# Antibody substitutions against a halobacterial UBC core domain-containing protein

Target, a UBC core domain-containing protein from Halobacteria: MNPQRVIPEVQDLHEMIKQRQNPIMSYDLADELVVKIEQLKFPDGWENSDGAQFGDVIFDLSSTYPRKQPKVYVSDDMSYRGGSPHVLYAQSVAPDGFTKYCIHTLSDWDPDKHSLKTMFNILEISLENPKAKNPLQEA

Starting antibody Fv, with heavy (H:) and light (L:) chains each numbered sequentially: VH: QVQLQESGPGLVKPSQTLSLTCSFSGFSLTDQSDAVGWIRQPSGKGLEWLAHIFAQDRTFYNPSLKSRLTISKDTSKNQVSLKITSVTAADTAVYFCARIEYFGNYISSWGQGTLVTVSS VL: DIQMTQSTSSLSASVGDRVTITCRASQSISIYLNWYQQKPGKAVKLLIYWANMLQSGVPSRFSGSGSGTDYTLTISSLQQEDFATYFCQQVLRYPWTFGQGTKLEIK

Predicted starting complex, target first:
Amino acid sequence: MNPQRVIPEVQDLHEMIKQRQNPIMSYDLADELVVKIEQLKFPDGWENSDGAQFGDVIFDLSSTYPRKQPKVYVSDDMSYRGGSPHVLYAQSVAPDGFTKYCIHTLSDWDPDKHSLKTMFNILEISLENPKAKNPLQEA
Amino acid sequence: QVQLQESGPGLVKPSQTLSLTCSFSGFSLTDQSDAVGWIRQPSGKGLEWLAHIFAQDRTFYNPSLKSRLTISKDTSKNQVSLKITSVTAADTAVYFCARIEYFGNYISSWGQGTLVTVSS
Amino acid sequence: DIQMTQSTSSLSASVGDRVTITCRASQSISIYLNWYQQKPGKAVKLLIYWANMLQSGVPSRFSGSGSGTDYTLTISSLQQEDFATYFCQQVLRYPWTFGQGTKLEIK
Repeated sequence: MNPQRVIPEVQDLHEMIKQRQNPIMSYDLADELVVKIEQLKFPDGWENSDGAQFGDVIFDLSSTYPRKQPKVYVSDDMSYRGGSPHVLYAQSVAPDGFTKYCIHTLSDWDPDKHSLKTMFNILEISLENPKAKNPLQEA
Repeated sequence: QVQLQESGPGLVKPSQTLSLTCSFSGFSLTDQSDAVGWIRQPSGKGLEWLAHIFAQDRTFYNPSLKSRLTISKDTSKNQVSLKITSVTAADTAVYFCARIEYFGNYISSWGQGTLVTVSS
Repeated sequence: DIQMTQSTSSLSASVGDRVTITCRASQSISIYLNWYQQKPGKAVKLLIYWANMLQSGVPSRFSGSGSGTDYTLTISSLQQEDFATYFCQQVLRYPWTFGQGTKLEIK
């Protein structure tokens, strides 16, 4: 993980998201190596345990970002239309209170072209159609 | 143009409460990544971070003073206030107001500072 | 708490000199380090954030470097207005802490 690349990307992601929503963003680039987005509004069909369309997201950068795509986790009380779509992988190891979100891995991931903004855009497309086999093709 | 100005009592007696106000202009404390805080500097000594408050009302305090500090904001007036209870001579310092940007990671602007002397 | 040490409290230099000011953290701070300039009678000024990011409006003769525990501020060609006290600050963990300062004086 390269903090001097990641820090501007977090700033750019914050600027992009605040144009559409006002979630609480934070990061840890020393110990946990994560970017966290709290109280993100999810598309229609998603609900948390309170019945609201809000959930938390973690991008887990690990030591491999930007060479590899981050892992994605969502708060573990999120459900879609009363169920658990296959993108929610409960068997995976995840931070406490979170479930792994099986986001589509770009076959052509390019550290020079793609960023945390790319990851967030892919996540938004996936959240709009979480039951699709490949939401990037059906978007 | 961003400006921050501290106002305070100048002189406070031991055991009393020190109250400081920061009035700022050129920005509003509305973006969740922005915070306003307080740093102090005793004469001829280093800088000590005291507290800061975010637009979303999250607060952070230096644990060495933790039970004596209260930070608050009035967004409509563009003001942030700090109270320090039970002051002693060790609280004599120049107090600076500070704008904190980018998730609380750096101080982009400082006030000129206001001297507070604790003396009997 | 993370202690920040500036081993040199005072440094004498002449206009045109290359100056390096050092700062050491008691544990790794992973580039969560800022540099500030303080002059008597003026507001403190941010120079560098996150180890090497130059703040807008700061002259390009200022630069920062380092990682882990060891960090430096460099002034490539000292100007008359650069005589001041310089502080490093870590922002990895609360409480945020500052170095003691390095006063840069005219030789």

All structures and outcomes below were computed, and none has been verified by measurement.

## 1. H:Asp31Val

H:Asp31, in CDR-H1, hydrogen-bonded to target His14 and formed a salt bridge with target Lys18. With valine there, predicted affinity fell, and the starting design remained the parent sequence. The candidate could not be placed reliably, but valine's nonpolar side chain can make neither interaction, which probably explained the loss.

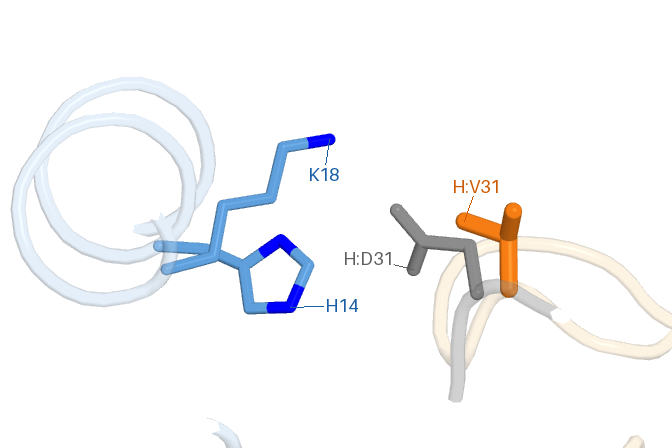
H:Asp31Val beside target His14 and Lys18, with the old side chain gray, the new one orange and target residues blue. Dashes in these pictures mark polar contacts in a single prediction; some don't hold up in repeat predictions, and the text doesn't count them.

## 2. H:Asp31Ser and L:Arg93Phe

These substitutions replaced two salt-bridging residues: H:Asp31, paired with target Lys18, and L:Arg93 of CDR-L3, paired with target Asp31. The candidate was a poorer predicted binder and was dropped. Its pose was uncertain, and losing either charge pair could have been responsible.

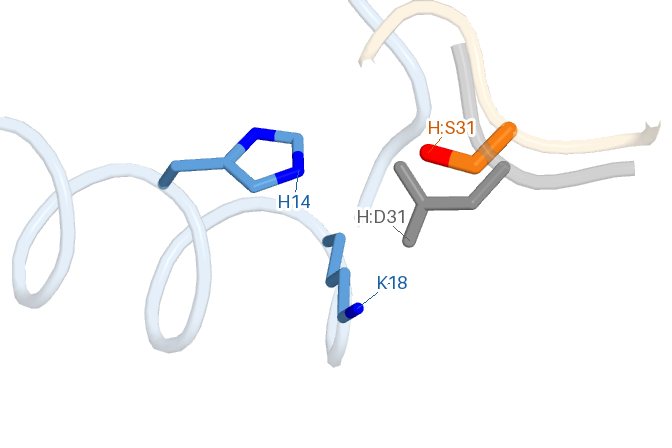
H:Asp31Ser overlaid on the parent pose, near target His14 and Lys18.

## 3. H:Ser33Thr and L:Ser30Asp

H:Ser33 in CDR-H1 only grazed target His14, while L:Ser30 in CDR-L1 had no consistent partner. Predicted affinity fell, so the parent sequence stood. No dependable structure emerged, and the sparse original contacts did not explain the decline.

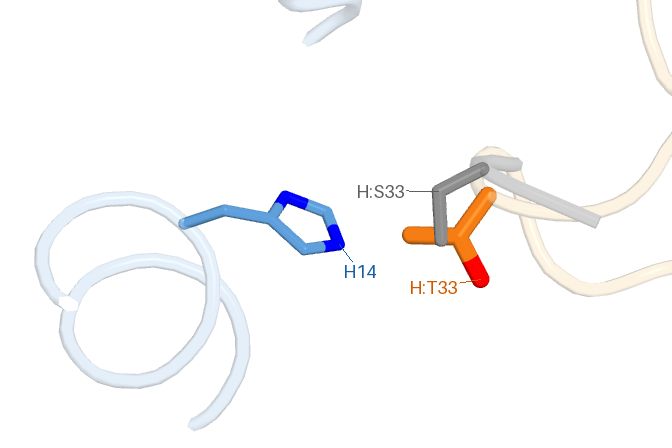
H:Ser33Thr beside target His14.

## 4. H:Tyr102Lys and L:Tyr32Trp

H:Tyr102 in CDR-H3 rested against target Gln11, and L:Tyr32 in CDR-L1 brushed target Tyr27 and Leu29. This candidate was predicted to bind far better and became the parent sequence.

L:Trp32 lay against target Pro3, Ile7 and Leu29. H:Lys102 hydrogen-bonded to the backbone of target Met25, and the backbones of H:Lys102 and H:Gly104 bonded to target Tyr27. H:Gln56 also gained contact with target Ile24, and H:Phe103 with target Gln11. The larger indole ring plausibly covered a hydrophobic patch better than tyrosine, although this pairing isolated neither substitution.

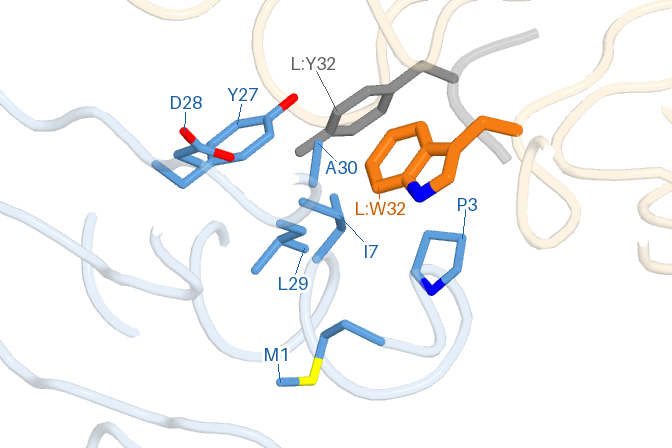
L:Tyr32Trp among target residues including Pro3, Ile7, Tyr27 and Leu29.

## 5. H:Lys102Tyr and H:Asn105Lys

Within CDR-H3, H:Lys102 bonded to target Met25 and Tyr27, and H:Asn105 hydrogen-bonded to the same tyrosine. Predicted affinity fell sharply, and the pair was discarded. No pose was trustworthy. A long, charged H:Lys105 may have fitted badly near target Tyr27, but either substitution could have contributed.

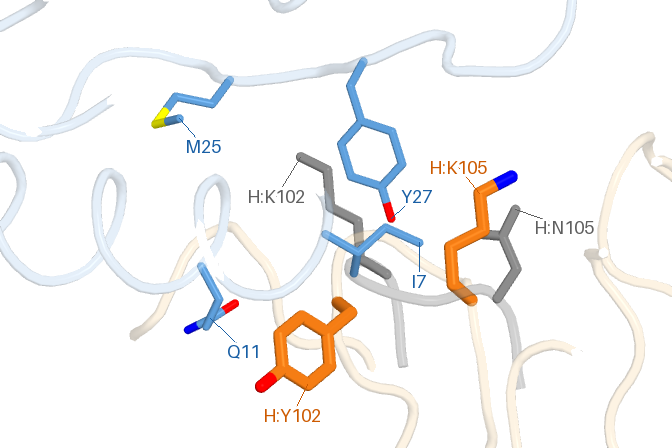
H:Lys102Tyr and H:Asn105Lys with target Ile7, Gln11, Met25 and Tyr27.

## 6. H:Asp31Val

In the current parent sequence, H:Asp31 made only glancing contact with target His14. The valine candidate was expected to be a much weaker binder and was set aside. Its placement was unresolved, and so faint an original contact did not explain the size of the loss.

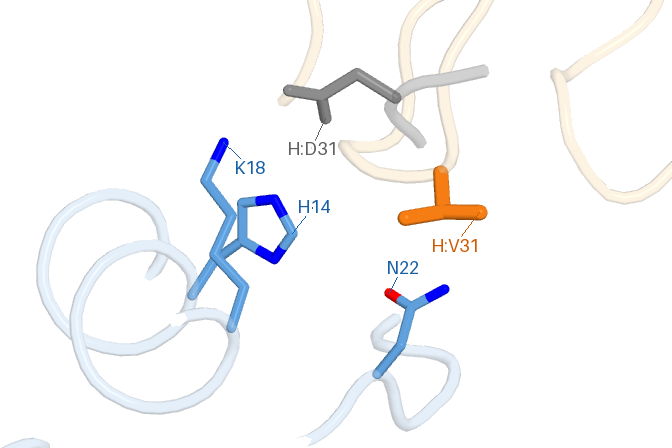
H:Asp31Val overlaid on the parent pose, near target His14, Lys18 and Asn22.

## 7. L:Arg93Met

L:Arg93 leaned on target Ala30 and formed a salt bridge with target Asp31. Methionine gave a far poorer predicted binder, so arginine stayed. The new contacts could not be established. Because methionine is also long and flexible but is neutral, the result pointed to a need for the positive charge.

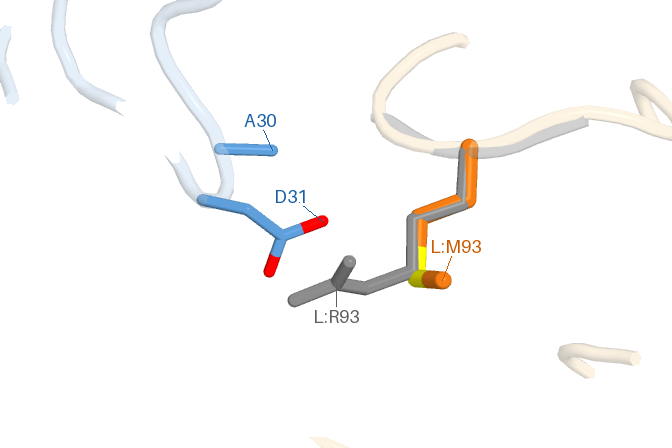
L:Arg93Met overlaid on the parent pose, beside target Ala30 and Asp31.

## 8. H:Phe54Leu and H:Asn105Ser

H:Phe54 in CDR-H2 had no lasting target contact, whereas H:Asn105 hydrogen-bonded to target Tyr27. Predicted affinity rose, and both substitutions entered the parent sequence.

H:Leu54 likewise found no partner, and H:Ser105 just reached target Ile7. New packing joined H:Asp31, H:Gln32 and H:Lys102 to target His14, Met25 and Gln11, respectively, while target Tyr27 lost its contacts with H:Phe103 and H:Gly104. Smaller side chains may have let the loops settle differently, but neither substitution could be credited alone.

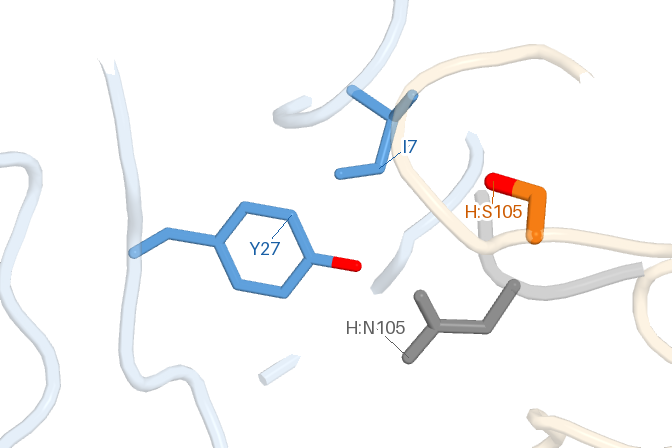
H:Asn105Ser with target Ile7 and Tyr27.

## 9. H:Gly104Leu and H:Ser105Trp

These CDR-H3 neighbors touched the target lightly, H:Gly104 at Tyr27 and H:Ser105 at Ile7. The candidate was predicted to bind much worse and was not kept. With no reliable structure, crowding was only a likely explanation: both side chains grew substantially, and replacing glycine also restricts the backbone.

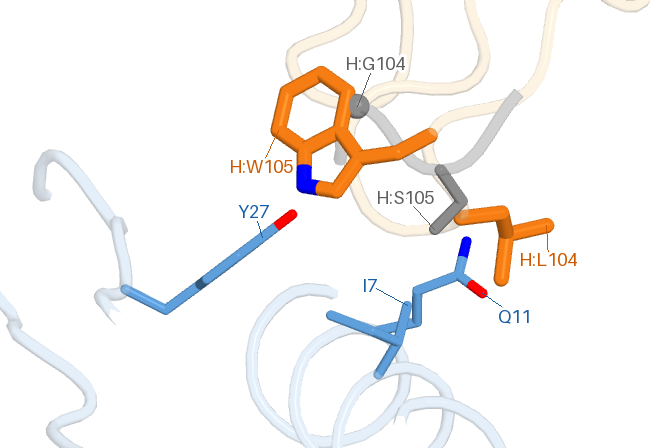
H:Gly104Leu and H:Ser105Trp overlaid on the parent pose, with target Ile7, Gln11 and Tyr27.

## 10. H:Ser33Leu

H:Ser33 had no persistent target contact in this parent sequence. Leucine made a poorer predicted binder, and serine was retained.

H:Leu33 did not engage the target either. H:Phe103 gained contacts with target Ile7 and Tyr27, and L:Ile31 with target Asn2. However, H:Asp31 lost its hydrogen bond and packing with target His14, and H:Gln32 its packing with target Met25. Extra bulk may have displaced these CDR-H1 neighbors, an idea also compatible with candidate 3.

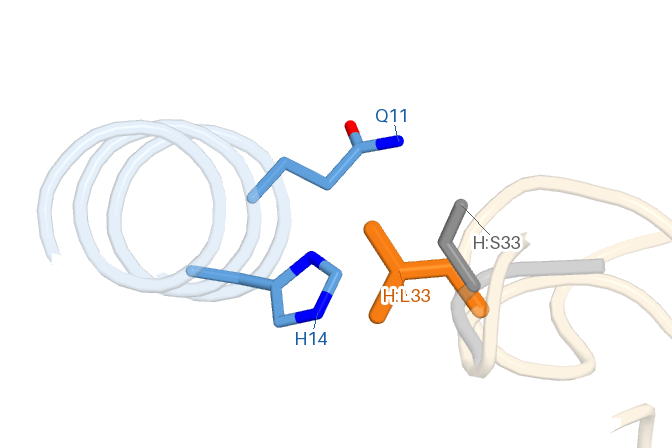
H:Ser33Leu near target Gln11 and His14.

## 11. H:Lys102Tyr

H:Lys102 now lay against target Gln11. With tyrosine restored, the candidate was expected to be a stronger binder, and it became the parent sequence.

The backbones of H:Tyr102 and H:Gly104 hydrogen-bonded to target Tyr27, and L:Ile31 reached target Asn2. H:Asp31 lost its hydrogen bond to target His14 but also escaped the like charge of target Glu15, while H:Gln32 lost a bond to the backbone of target Pro23. The ring may have helped by positioning the loop. Although the backgrounds differed, this result suggested that L:Trp32 drove the gain in candidate 4, and H:Lys105 the loss in candidate 5.

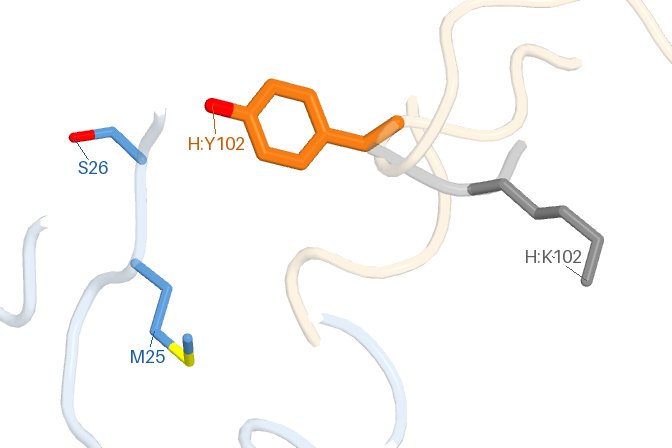
H:Lys102Tyr near target Met25 and Ser26, with the previous binder overlaid on the new pose.

## 12. H:Asp31Gln and H:Arg58Gly

H:Asp31 sat against target His14 and paired with target Lys18, while H:Arg58 in CDR-H2 formed a salt bridge with target Glu38. Predicted affinity fell steeply, leaving the parent sequence unchanged. The binding geometry was uncertain. Removing two complementary charges was the likely cause, though their shares could not be separated.

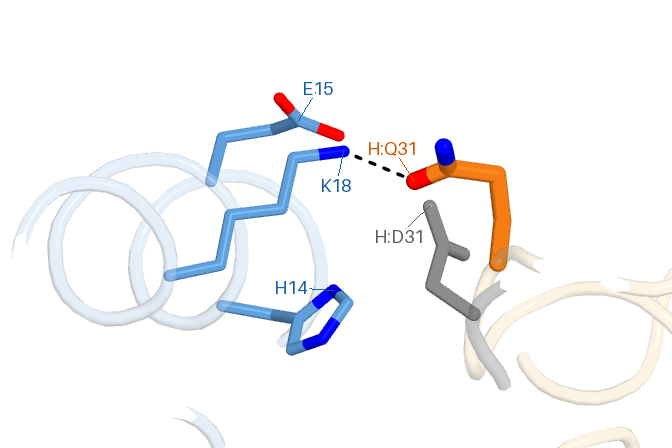
H:Asp31Gln with target His14, Glu15 and Lys18.

## 13. H:Asp31Ser and H:Phe103Thr

H:Asp31 engaged target His14 and Lys18, and H:Phe103 in CDR-H3 nestled among target Val10, Gln11, His14 and Met25. A far poorer predicted binder resulted and was rejected. It had no well-defined pose. Threonine probably could not span helix and strand as the phenyl ring had, but the missing salt bridge may also have mattered.

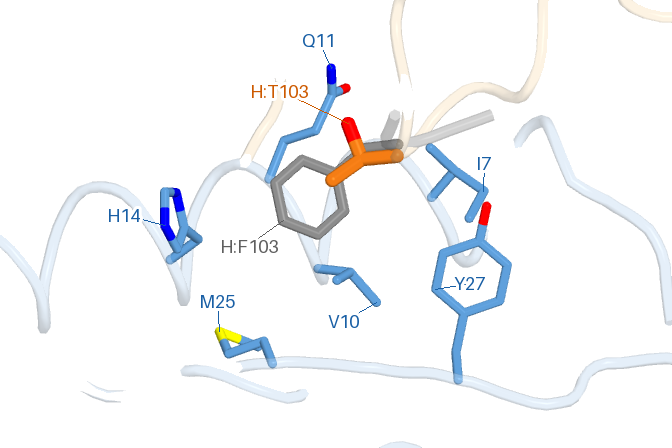
H:Phe103Thr overlaid on the parent pose, among target residues including Val10, Gln11, His14 and Met25.

## 14. H:Tyr102Gln and L:Met53Gln

H:Tyr102 bonded through its backbone to target Tyr27, and L:Met53 in CDR-L2 skimmed target Gln4. The candidate was predicted to bind far worse, and neither substitution was kept. Its structure remained doubtful, and the old contacts offered little explanation, since glutamine can make the same backbone bond.

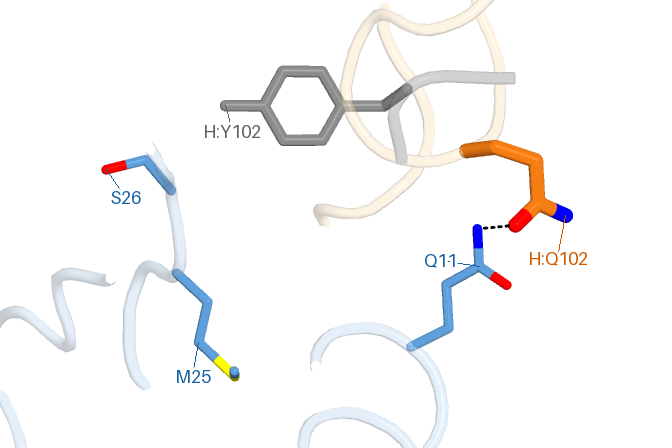
H:Tyr102Gln near target Gln11, Met25 and Ser26.

## 15. H:Tyr102Trp

H:Tyr102, with its backbone bond to target Tyr27, was exchanged for a larger aromatic residue. Predicted affinity fell, and tyrosine stayed.

H:Trp102 kept that bond and added one to the backbone of target Met25. H:Gln56 gained hydrogen bonds to target Asn22 and Pro23, and H:Arg58 met target Ile24. Meanwhile, H:Gln32 lost its packing with target His14, and L:Trp50 its backbone bond to target Gln4. Gains around the strand apparently failed to repay losses along the helices.

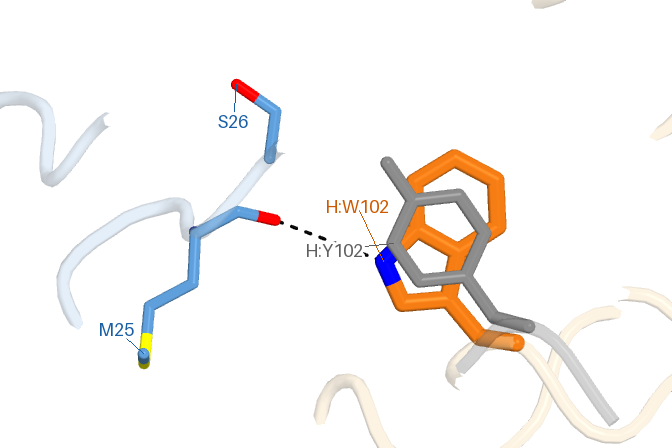
H:Tyr102Trp beside target Met25 and Ser26.

## 16. H:Tyr102Gly and H:Ser105Thr

In this parent sequence both residues hydrogen-bonded to target Tyr27, H:Tyr102 through its backbone. The candidate was expected to be a much weaker binder and was dropped. It could not be positioned with confidence. Glycine may have loosened CDR-H3, or threonine's extra methyl group may have crowded it.

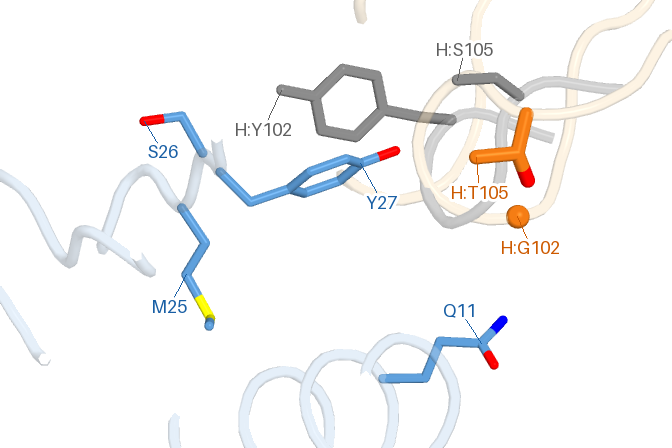
H:Tyr102Gly and H:Ser105Thr overlaid on the parent pose, with target Gln11, Met25, Ser26 and Tyr27.

## What the predictions favored

Candidate 11 was the best overall and a far better predicted binder than the start. It carried H:Phe54Leu, H:Asn105Ser and L:Tyr32Trp.

Final sequence: VH: QVQLQESGPGLVKPSQTLSLTCSFSGFSLTDQSDAVGWIRQPSGKGLEWLAHILAQDRTFYNPSLKSRLTISKDTSKNQVSLKITSVTAADTAVYFCARIEYFGSYISSWGQGTLVTVSS VL: DIQMTQSTSSLSASVGDRVTITCRASQSISIWLNWYQQKPGKAVKLLIYWANMLQSGVPSRFSGSGSGTDYTLTISSLQQEDFATYFCQQVLRYPWTFGQGTKLEIK

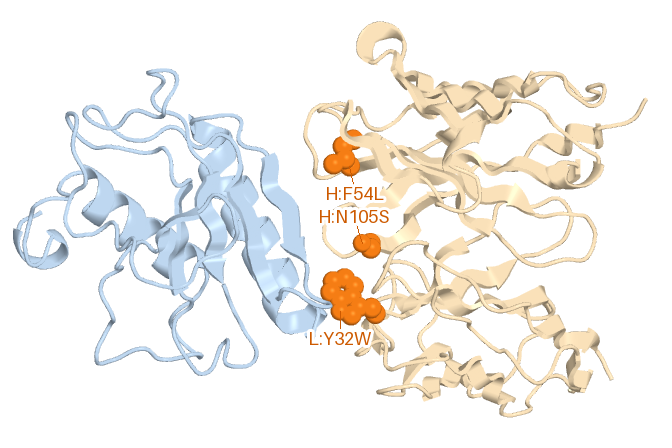
The final complex, with the target pale blue, the binder pale orange and side chains that differ from the start as orange spheres.

In this confidently modelled interface, aromatic residues supplied much of the packing. L:Trp32 covered target Pro3, Ile7, Tyr27 and Leu29, L:Trp50 covered target Pro3, Gln4, Ile7 and Pro8, and H:Phe103 reached from target Val10 and His14 to Met25. H:Gln32 hydrogen-bonded to the backbone of target Met25.

Around them, the predictions favored complementary charges: H:Asp31 for target Lys18, L:Arg93 for target Asp31 and, though never tested alone, H:Arg58 for target Glu38. Near target Tyr27, they preferred H:Tyr102 to lysine or tryptophan and, judging from paired substitutions, the small H:Gly104 and H:Ser105. They disfavored neutralizing the salt bridges, enlarging H:Ser33 and, less certainly, shrinking H:Phe103 or adding bulk at the two positions after it.